# Fitting a nanobody to an XRE family regulator

The surface this nanobody covers is built from two helical stretches and the loops beside them, with exposed hydrophobic side chains lying among acidic and polar ones. It belongs to an XRE family transcriptional regulator from Desulfatibacillum. All structures and binding outcomes here are computed, not measured.

Target sequence: MKKTDPICPGCGASMPLCTKEATIQFRGREITVEVACHVCPDCGLEAGTPEQACTIQAAIAEAYRFQEGMMTGREITETRWSKGLSQEELAEKTGFPLREIQCWEAGAIQSREQDDLLRQILTDESSI

Starting nanobody, 112 residues: EVQLVESGGGLVQAGGSLRLSCVASGITLSGKPMAWYRQPPGNERDWVATIYRNSIAYADSVKGRFTVSRDNAKNTLYLQMNSLEPEDTATYYCWDTTSRIWGQGTLVTVSS

Here is the predicted structure of the unmutated complex.
């Protein structure tokens, strides 16, 4: 038994963490993501925590951005780090509000126009 | 010394239009990210738009109504504001992302 595994209310079995593939409709696209949830080995009941739900939402946003050719939150973070920039410094250099940068890295989806600007500014050495 | 001077603000009726200018001296605007912000009375500054080279992004609240443009020969950034609403009442600022300076602002008041 893992230390925080929930107990199935119908079966009494420990519900280990599993990962599975889910395909969902998001903004008119079919998005496939890996999801983590606890699954009862006896009856197949699935349970998730609020933390797991937030993780799924972030994964959907990442997969959507990747599929649409936009910078993912991870790409924004890693590209910023490679330039030696804090989030505050990136906000100053782009003119975008700090909270927007923070939200995009955390799973909010930027518009295509914002993405175009962000990508151009981050890849242009003269602007940084 | 780098200086940004906004102008073109004034009183306008709802549904009207205004064109704001931001004239820069001491720096060249072309090839640099520039932004427009606005500060409604008693509130914090809100982002309006960012322009870099040929790419422009707008805040959702102004998309379709506001247009940013640049005249490199005059070293001037413009904000064309159409279909103005009372909620657009604010002091408008341009922001130079490279030198990290604000202009002094130009007040826009939209009456109903």
């Amino acid at each position: 038994m893992k230390k925080t595994d929930p107990i199935c209310p119908g079966c009494g079995a420990s519900m280990p963490l599993c990962t599975k593939e889910a395909t969902i409709q998001f903004r008119g696209r079919e998005i496939t993501v890996e999801v983590a949830c606890h699954v009862c080995p006896d009856c197949g009941l699935e349970a998730g925590t609020p933390e797991q739900a937030c993780t799924i939402q972030a994964a959907i946003a990442e997969a959507y951005r990747f599929q649409e050719g936009m910078m993912t939150g991870r790409e924004i973070t890693e590209t910023r780090w490679s330039k030696g920039l804090s989030q505050e410094e990136l906000a100053e250099k782009t003119g975008f509000p700090l909270r927007e940068i923070q939200c995009w890295e955390a799973g909010a989806i930027q518009s295509r126009e914002q993405d175009d600007l962000l990508r151009q500014i981050l890849t242009d050495e003269s602007s940084i | 010394e780098v200086q940004l001077v906004e102008s073109g603000g004034g009183l306008v009726q709802a549904g009207g239009s205004l064109r704001l200018s931001c004239v820069a001296s001491g720096i060249t605007l072309s090839g640099k990210p520039m932004a427009w912000y606005r500060q409604p009375p008693g509130n914090e500054r809100d982002w309006v738009a960012t322009i870099y080279r040929n790419s422009i992004a707008y805040a959702d609240s102004v998309k379709g109504r506001f247009t940013v443009s640049r005249d490199n020969a005059k070293n001037t950034l413009y904000l064309q504001m159409n279909s103005l609403e009372p909620e657009d009442t604010a002091t408008y600022y341009c922001w130079d992302t490279t030198s990290r300076i604000w202009g002094q602002g130009t007040l826009v008041t939209v009456s109903s």

On the target, one helix carries Glu92, Lys93 and Thr94 and leads into a loop of Gly95, Phe96 and Pro97. The other presents residues from Glu113 to Ile121, with Asp124 just beyond. Numbering runs sequentially along each chain, without an antibody scheme.

Each design edits the baseline, meaning the best nanobody so far. CDR1, CDR2 and CDR3 are the nanobody's variable loops.

## CDR3 and CDR2 against the two helices

Q: Thr97, in CDR3, rests against the target's Glu92 and Lys93. Is Thr97Val favourable or unfavourable for binding?

A: Unfavourable, by prediction, so the baseline stays. The variant cannot be placed reliably on the target. Valine resembles threonine with a methyl in place of the hydroxyl, which suggests that polarity is useful beside these charged residues.

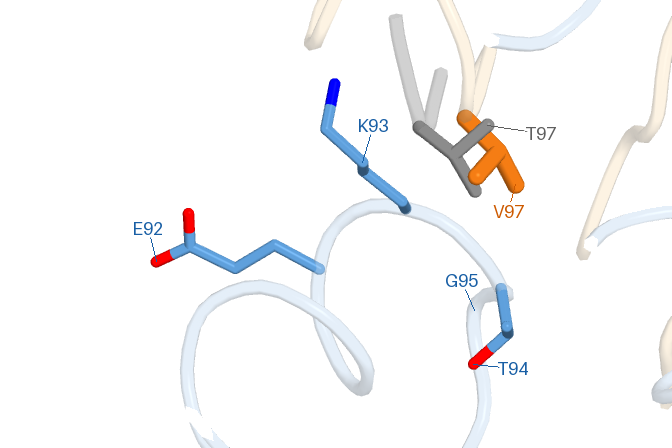
Thr97Val near target Glu92 and Lys93, with the old side chain in gray, the new one in orange and target residues in blue. Here and below, any dashes link polar atoms that lie close in one sampled model; the description keeps to bonds found in a majority of the models.

Q: Tyr52, in CDR2, lies against target Gln120 and Ile121 and hydrogen-bonds to Asp124. Is Tyr52Phe harmful or helpful when paired with Thr97Lys, beside target Glu92 and Lys93?

A: Very harmful, the prediction says, and no dependable binding arrangement emerges. Phenylalanine lacks the hydroxyl for the Asp124 bond, and the new lysine might be repelled by Lys93. Either could be responsible.

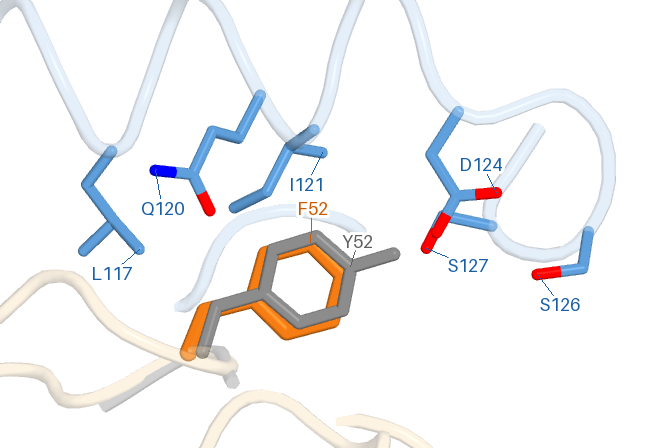
Tyr52Phe near target Gln120, Ile121 and Asp124.

Q: Arg100, in CDR3, leans on target Glu92 and forms a salt bridge with it. What does Arg100His do to affinity?

A: It lowers predicted affinity and leaves the binder's position uncertain. Histidine is shorter than arginine and mostly uncharged at neutral pH, so it probably cannot maintain the bridge.

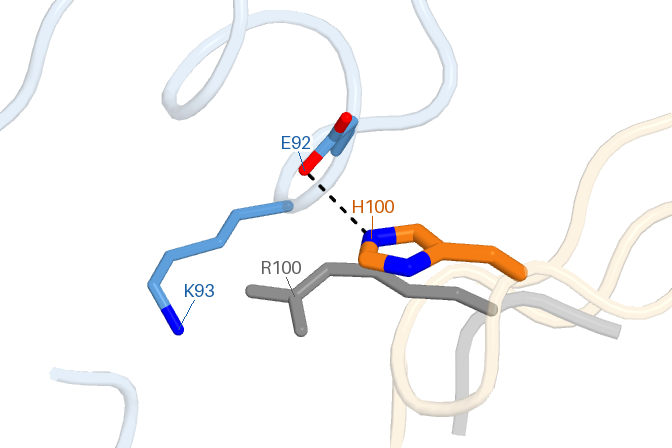
Arg100His beside target Glu92 and Lys93.

Q: In CDR2, Arg53 forms a salt bridge with target Asp124, while Ser55 touches target Leu117 and hydrogen-bonds to Gln120. Is binding preserved with Arg53Thr and Ser55His?

A: No, predicted binding is greatly reduced, and there is no trustworthy complex to inspect. Losing the positive charge is a plausible cause, though a poorly fitting histidine could also contribute.

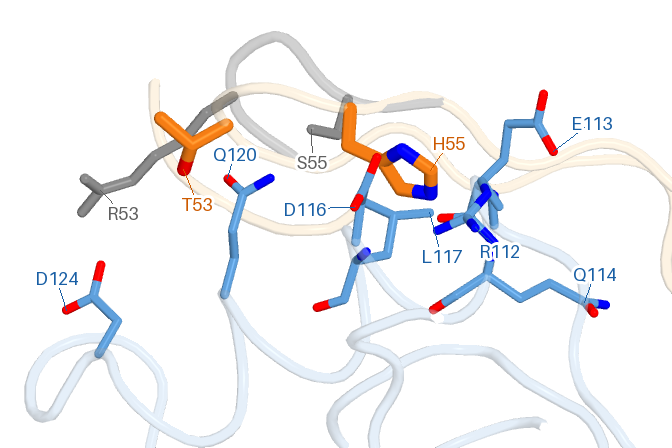
Arg53Thr and Ser55His laid onto the baseline's pose, near target Leu117, Gln120 and Asp124.

Q: Ala57, in CDR2, sits against target Glu113 and Gln114, and the binder's Arg100 pairs with target Glu92. Does Ala57Thr with Arg100Phe improve binding, or is it a liability?

A: It's a predicted liability, with no clear placement. Phenylalanine cannot form a salt bridge and threonine may crowd the helix, but the two effects cannot be separated.

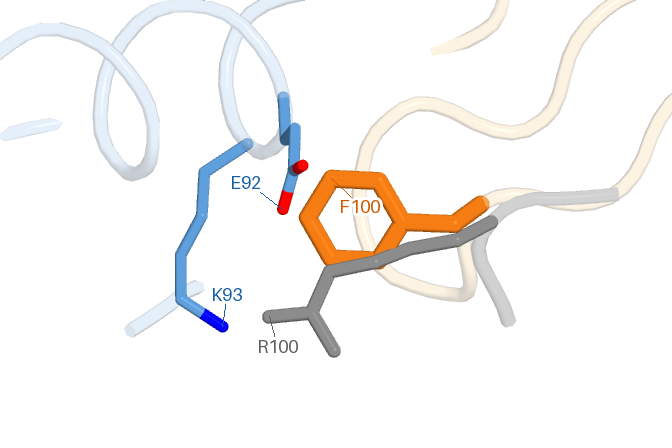
Arg100Phe overlaid on the baseline's pose, beside target Glu92 and Lys93.

Q: Ala57Ser adds a hydroxyl next to target Glu113 and Gln114, and Thr97Gln lengthens the side chain touching target Glu92 and Lys93. Is the pair favourable or unfavourable?

A: Unfavourable, as computed. The new contacts are too uncertain to explain why, and neither edit can take the blame alone.

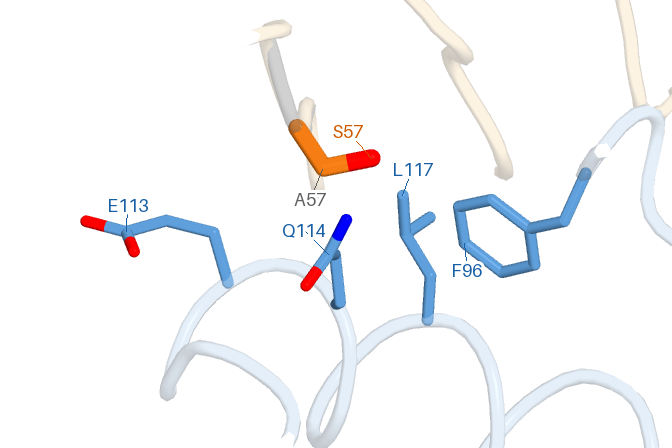
Ala57Ser laid onto the baseline's pose, near target Phe96, Glu113, Gln114 and Leu117.

## CDR2 along the target's Leu117 helix

Q: The binder's Tyr52 spans target Gln120 and Ile121 and bonds to Asp124. Is Tyr52Val harmful or helpful?

A: Very harmful, going by the prediction, which finds no convincing fit. Valine probably falls short on both of tyrosine's jobs, covering the helix with a ring and reaching Asp124 with a hydroxyl.

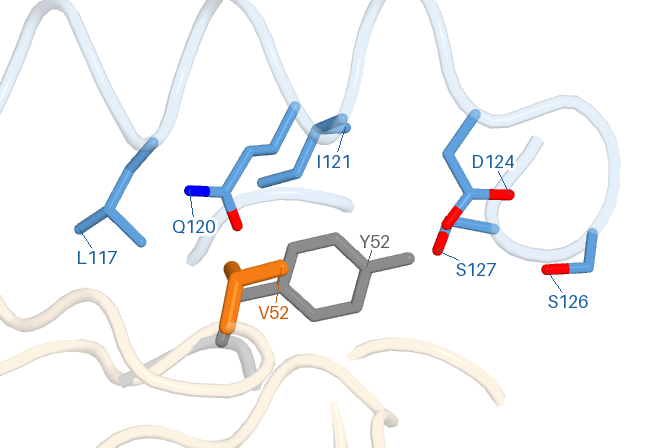
Tyr52Val near target Gln120, Ile121 and Asp124.

Q: The binder's Ala57 meets target Glu113 and Gln114 with only a methyl for a side chain. What does Ala57Tyr do to affinity?

A: It lowers predicted affinity sharply, and the complex becomes ill-defined. There is probably too little room for a ring this close to the helix. The starting nanobody remains the baseline.

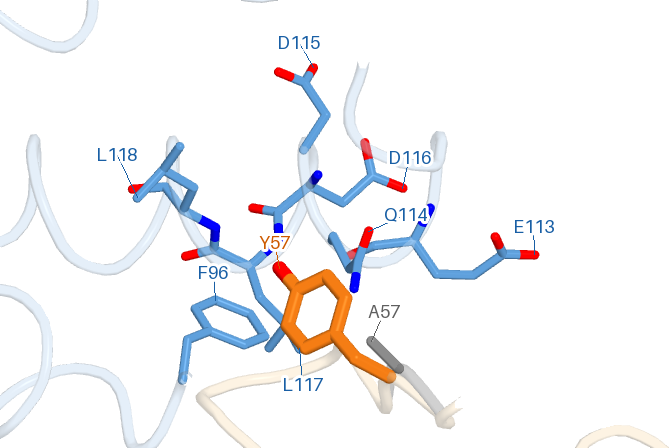
Ala57Tyr overlaid on the baseline's pose, among target Phe96, Glu113, Gln114 and Leu117.

Q: The binder's Ser55 touches target Leu117 and hydrogen-bonds to Gln120. Is binding preserved in the Ser55Leu variant?

A: Preserved and greatly improved, by prediction, making this the new baseline. Leu55 gives up the hydrogen bond but nestles against target Asp116, Leu117 and Gln120. Elsewhere, binder Ala35 gains contact with target Gly95, and binder Thr50 with target Phe96.

Covering the hydrophobic Leu117 is probably worth more than the lost bond. A surface hydrogen bond often contributes little, because water can satisfy both partners when they are apart.

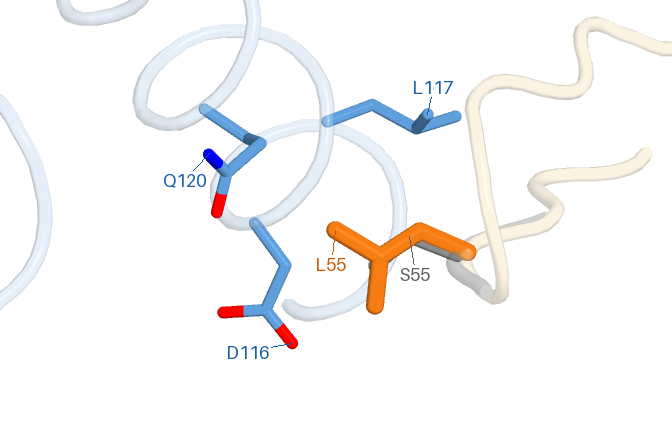
Ser55Leu beside target Asp116, Leu117 and Gln120.

## The CDR loops, from target Glu92 to Asp124

Q: With Leu55 in place, the binder's Thr97 rests on target Lys93. Does Thr97Val improve binding in this setting, or is it a liability?

A: It's a large predicted liability, and the binder finds no settled position. The same edit has now hurt two baselines, which strengthens the case for threonine's hydroxyl.

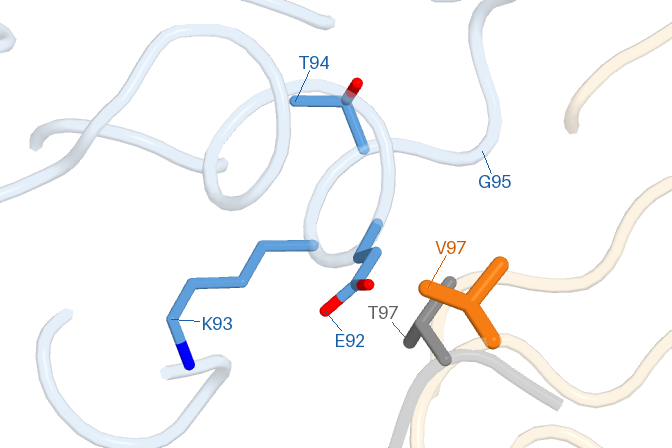
Thr97Val near target Glu92, Lys93, Thr94 and Gly95.

Q: Binder Tyr52 contacts target Gln120, Ile121 and Asp124, hydrogen-bonding to the last, which also pairs with binder Arg53. Is Tyr52Leu with Arg53Lys favourable or unfavourable?

A: Strongly unfavourable, as modelled. Lys53 keeps the salt bridge and Leu52 still touches Gln120 and Ile121, but position 52 loses its hold on Asp124. Binder Ala35 also parts from target Gly95. The missing tyrosine is the likelier culprit, though this design does not isolate it.

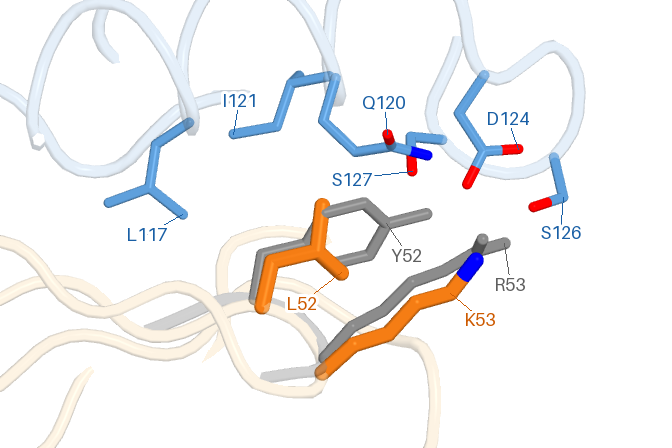
Tyr52Leu and Arg53Lys near target Gln120, Ile121 and Asp124.

Q: Pro33, in CDR1, touches target Ile121, and the binder's Leu55 covers target Asp116, Leu117 and Gln120. Is Pro33Tyr with Leu55Val harmful or helpful?

A: Very harmful, apparently: predicted binding falls steeply and no reliable contacts can be read. Tyrosine may be too bulky, valine too short, or both.

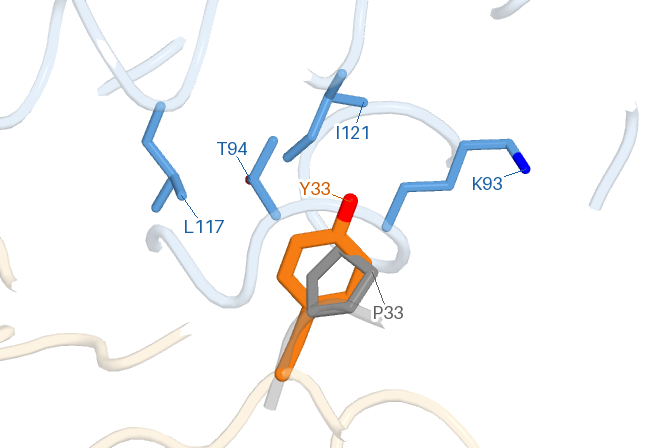
Pro33Tyr among target Lys93, Thr94, Leu117 and Ile121.

Q: Trp95, in the binder's CDR3, hydrogen-bonds to the backbone of target Glu92. What does Trp95Met do to affinity?

A: It lowers computed affinity. Met95 only grazes Glu92. Other contacts shift, with binder Thr50 trading target Phe96 for a bond to the Thr94 backbone, and binder Tyr37 replacing Ala35 against target Gly95. Methionine has nothing like tryptophan's ring NH to donate a hydrogen bond, which may explain the loss.

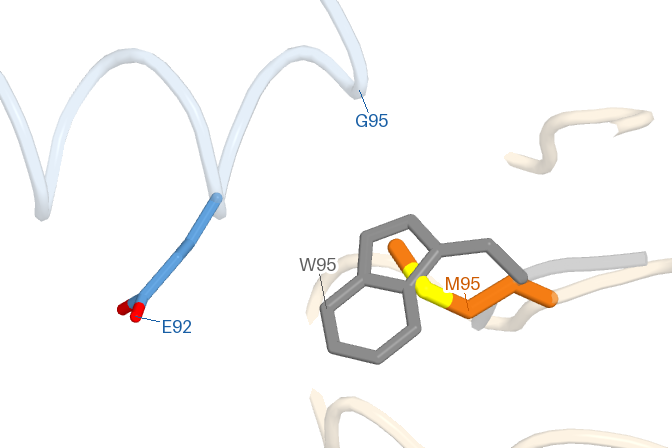
Trp95Met beside target Glu92 and Gly95.

Q: The binder's Leu55 lies across target Asp116, Leu117 and Gln120. Is binding preserved with Leu55Val alone?

A: No, it's predicted to be much reduced. Val55 keeps Asp116 and Leu117 but misses Gln120, and the Ala35 and Thr50 contacts that the binder gained with leucine disappear. New bonds to the target backbone at Lys93 and Thr94 do not compensate. This site seems to need leucine's reach as well as its hydrophobicity.

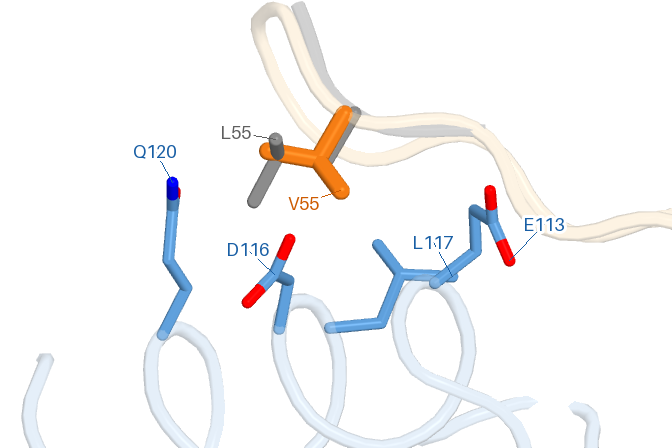
Leu55Val near target Asp116, Leu117 and Gln120.

Q: The binder's Pro33 sits on target Ile121. Does Pro33Glu improve binding, or is it a liability?

A: It's a serious liability in the prediction, with no credible bound structure. A plausible reason is the cost of stripping water from a charged group to set it against a hydrophobic isoleucine.

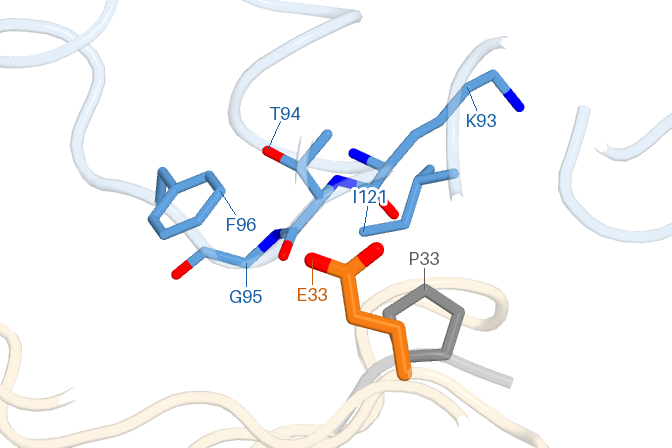
Pro33Glu laid onto the baseline's pose, near target Thr94, Phe96 and Ile121.

Q: Binder Pro33 contacts target Ile121, and binder Arg53 bridges to target Asp124. Is Pro33Val with Arg53Lys favourable or unfavourable?

A: Favourable, by prediction, and both edits join Leu55 in the baseline. Val33 touches target Thr94 as well as Ile121, while Lys53 keeps the bridge and adds contact with target Gln120. Binder Thr50 and Thr97 gain hydrogen bonds to the target backbone at Thr94 and Lys93 respectively, although binder Ala35 leaves target Gly95 and Thr50 leaves target Phe96.

A compact hydrophobic residue may suit the space between the helices, and lysine preserves the charge facing Asp124. The credit belongs to the pair, since neither edit is tested alone.

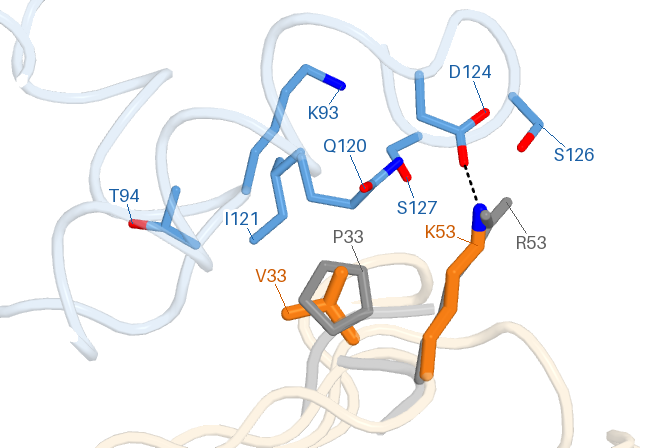
Pro33Val and Arg53Lys near target Thr94, Gln120, Ile121 and Asp124.

## The rim beside target Glu113

Q: In CDR2, Ile56 only brushes target Glu113 and Leu117, and the binder's Tyr58 makes no consistent contact. Is Ile56Ser with Tyr58His harmful or helpful?

A: Neither, apparently. Predicted binding is about the same, so the baseline stays. Ser56 keeps the same glancing contacts, and His58 just reaches Glu113. Contacts appear elsewhere, including a salt bridge from binder Lys63 to target Glu113, without clear benefit. Both edited positions are probably too peripheral to matter much.

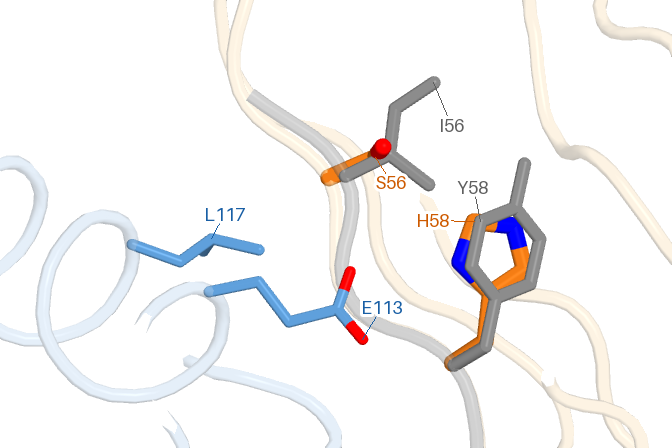
Ile56Ser and Tyr58His near target Glu113 and Leu117.

## The whole interface

The best design carries Pro33Val, Arg53Lys and Ser55Leu. It is predicted to bind far better than the starting nanobody, with moderate confidence in the modelled interface.

Final sequence: EVQLVESGGGLVQAGGSLRLSCVASGITLSGKVMAWYRQPPGNERDWVATIYKNLIAYADSVKGRFTVSRDNAKNTLYLQMNSLEPEDTATYYCWDTTSRIWGQGTLVTVSS

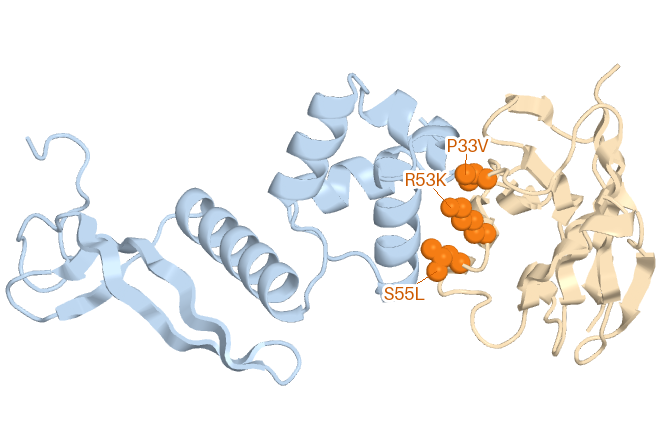
The final complex, with the target in pale blue, the binder in pale orange and the side chains changed by Pro33Val, Arg53Lys and Ser55Leu as orange spheres.

The predictions favour a binder that covers the target's Leu117 and Ile121 with hydrophobic side chains of suitable size. Leucine at binder position 55 is the clearest case, far ahead of serine or valine. Valine suits position 33, at least alongside Lys53, and tyrosine at 52 offers both a ring for the helix and a hydroxyl for target Asp124.

Around that core, they favour positive charges facing the target's acids: lysine or arginine at 53 for Asp124, and arginine at 100 for Glu92. The binder's Trp95 and Thr97, both able to bond to the target backbone, look worth keeping. Framework residues Tyr37 and Trp47 hold the target's Gly95 to Pro97 loop, and binder Thr50 touches both helices, though their preferences are untested.

The edits to avoid, on these predictions, are those that put a negative charge at 33, shorten the side chain at 52 or 55, add a bulky ring at 57, or remove the polar groups at 95, 97 and 100.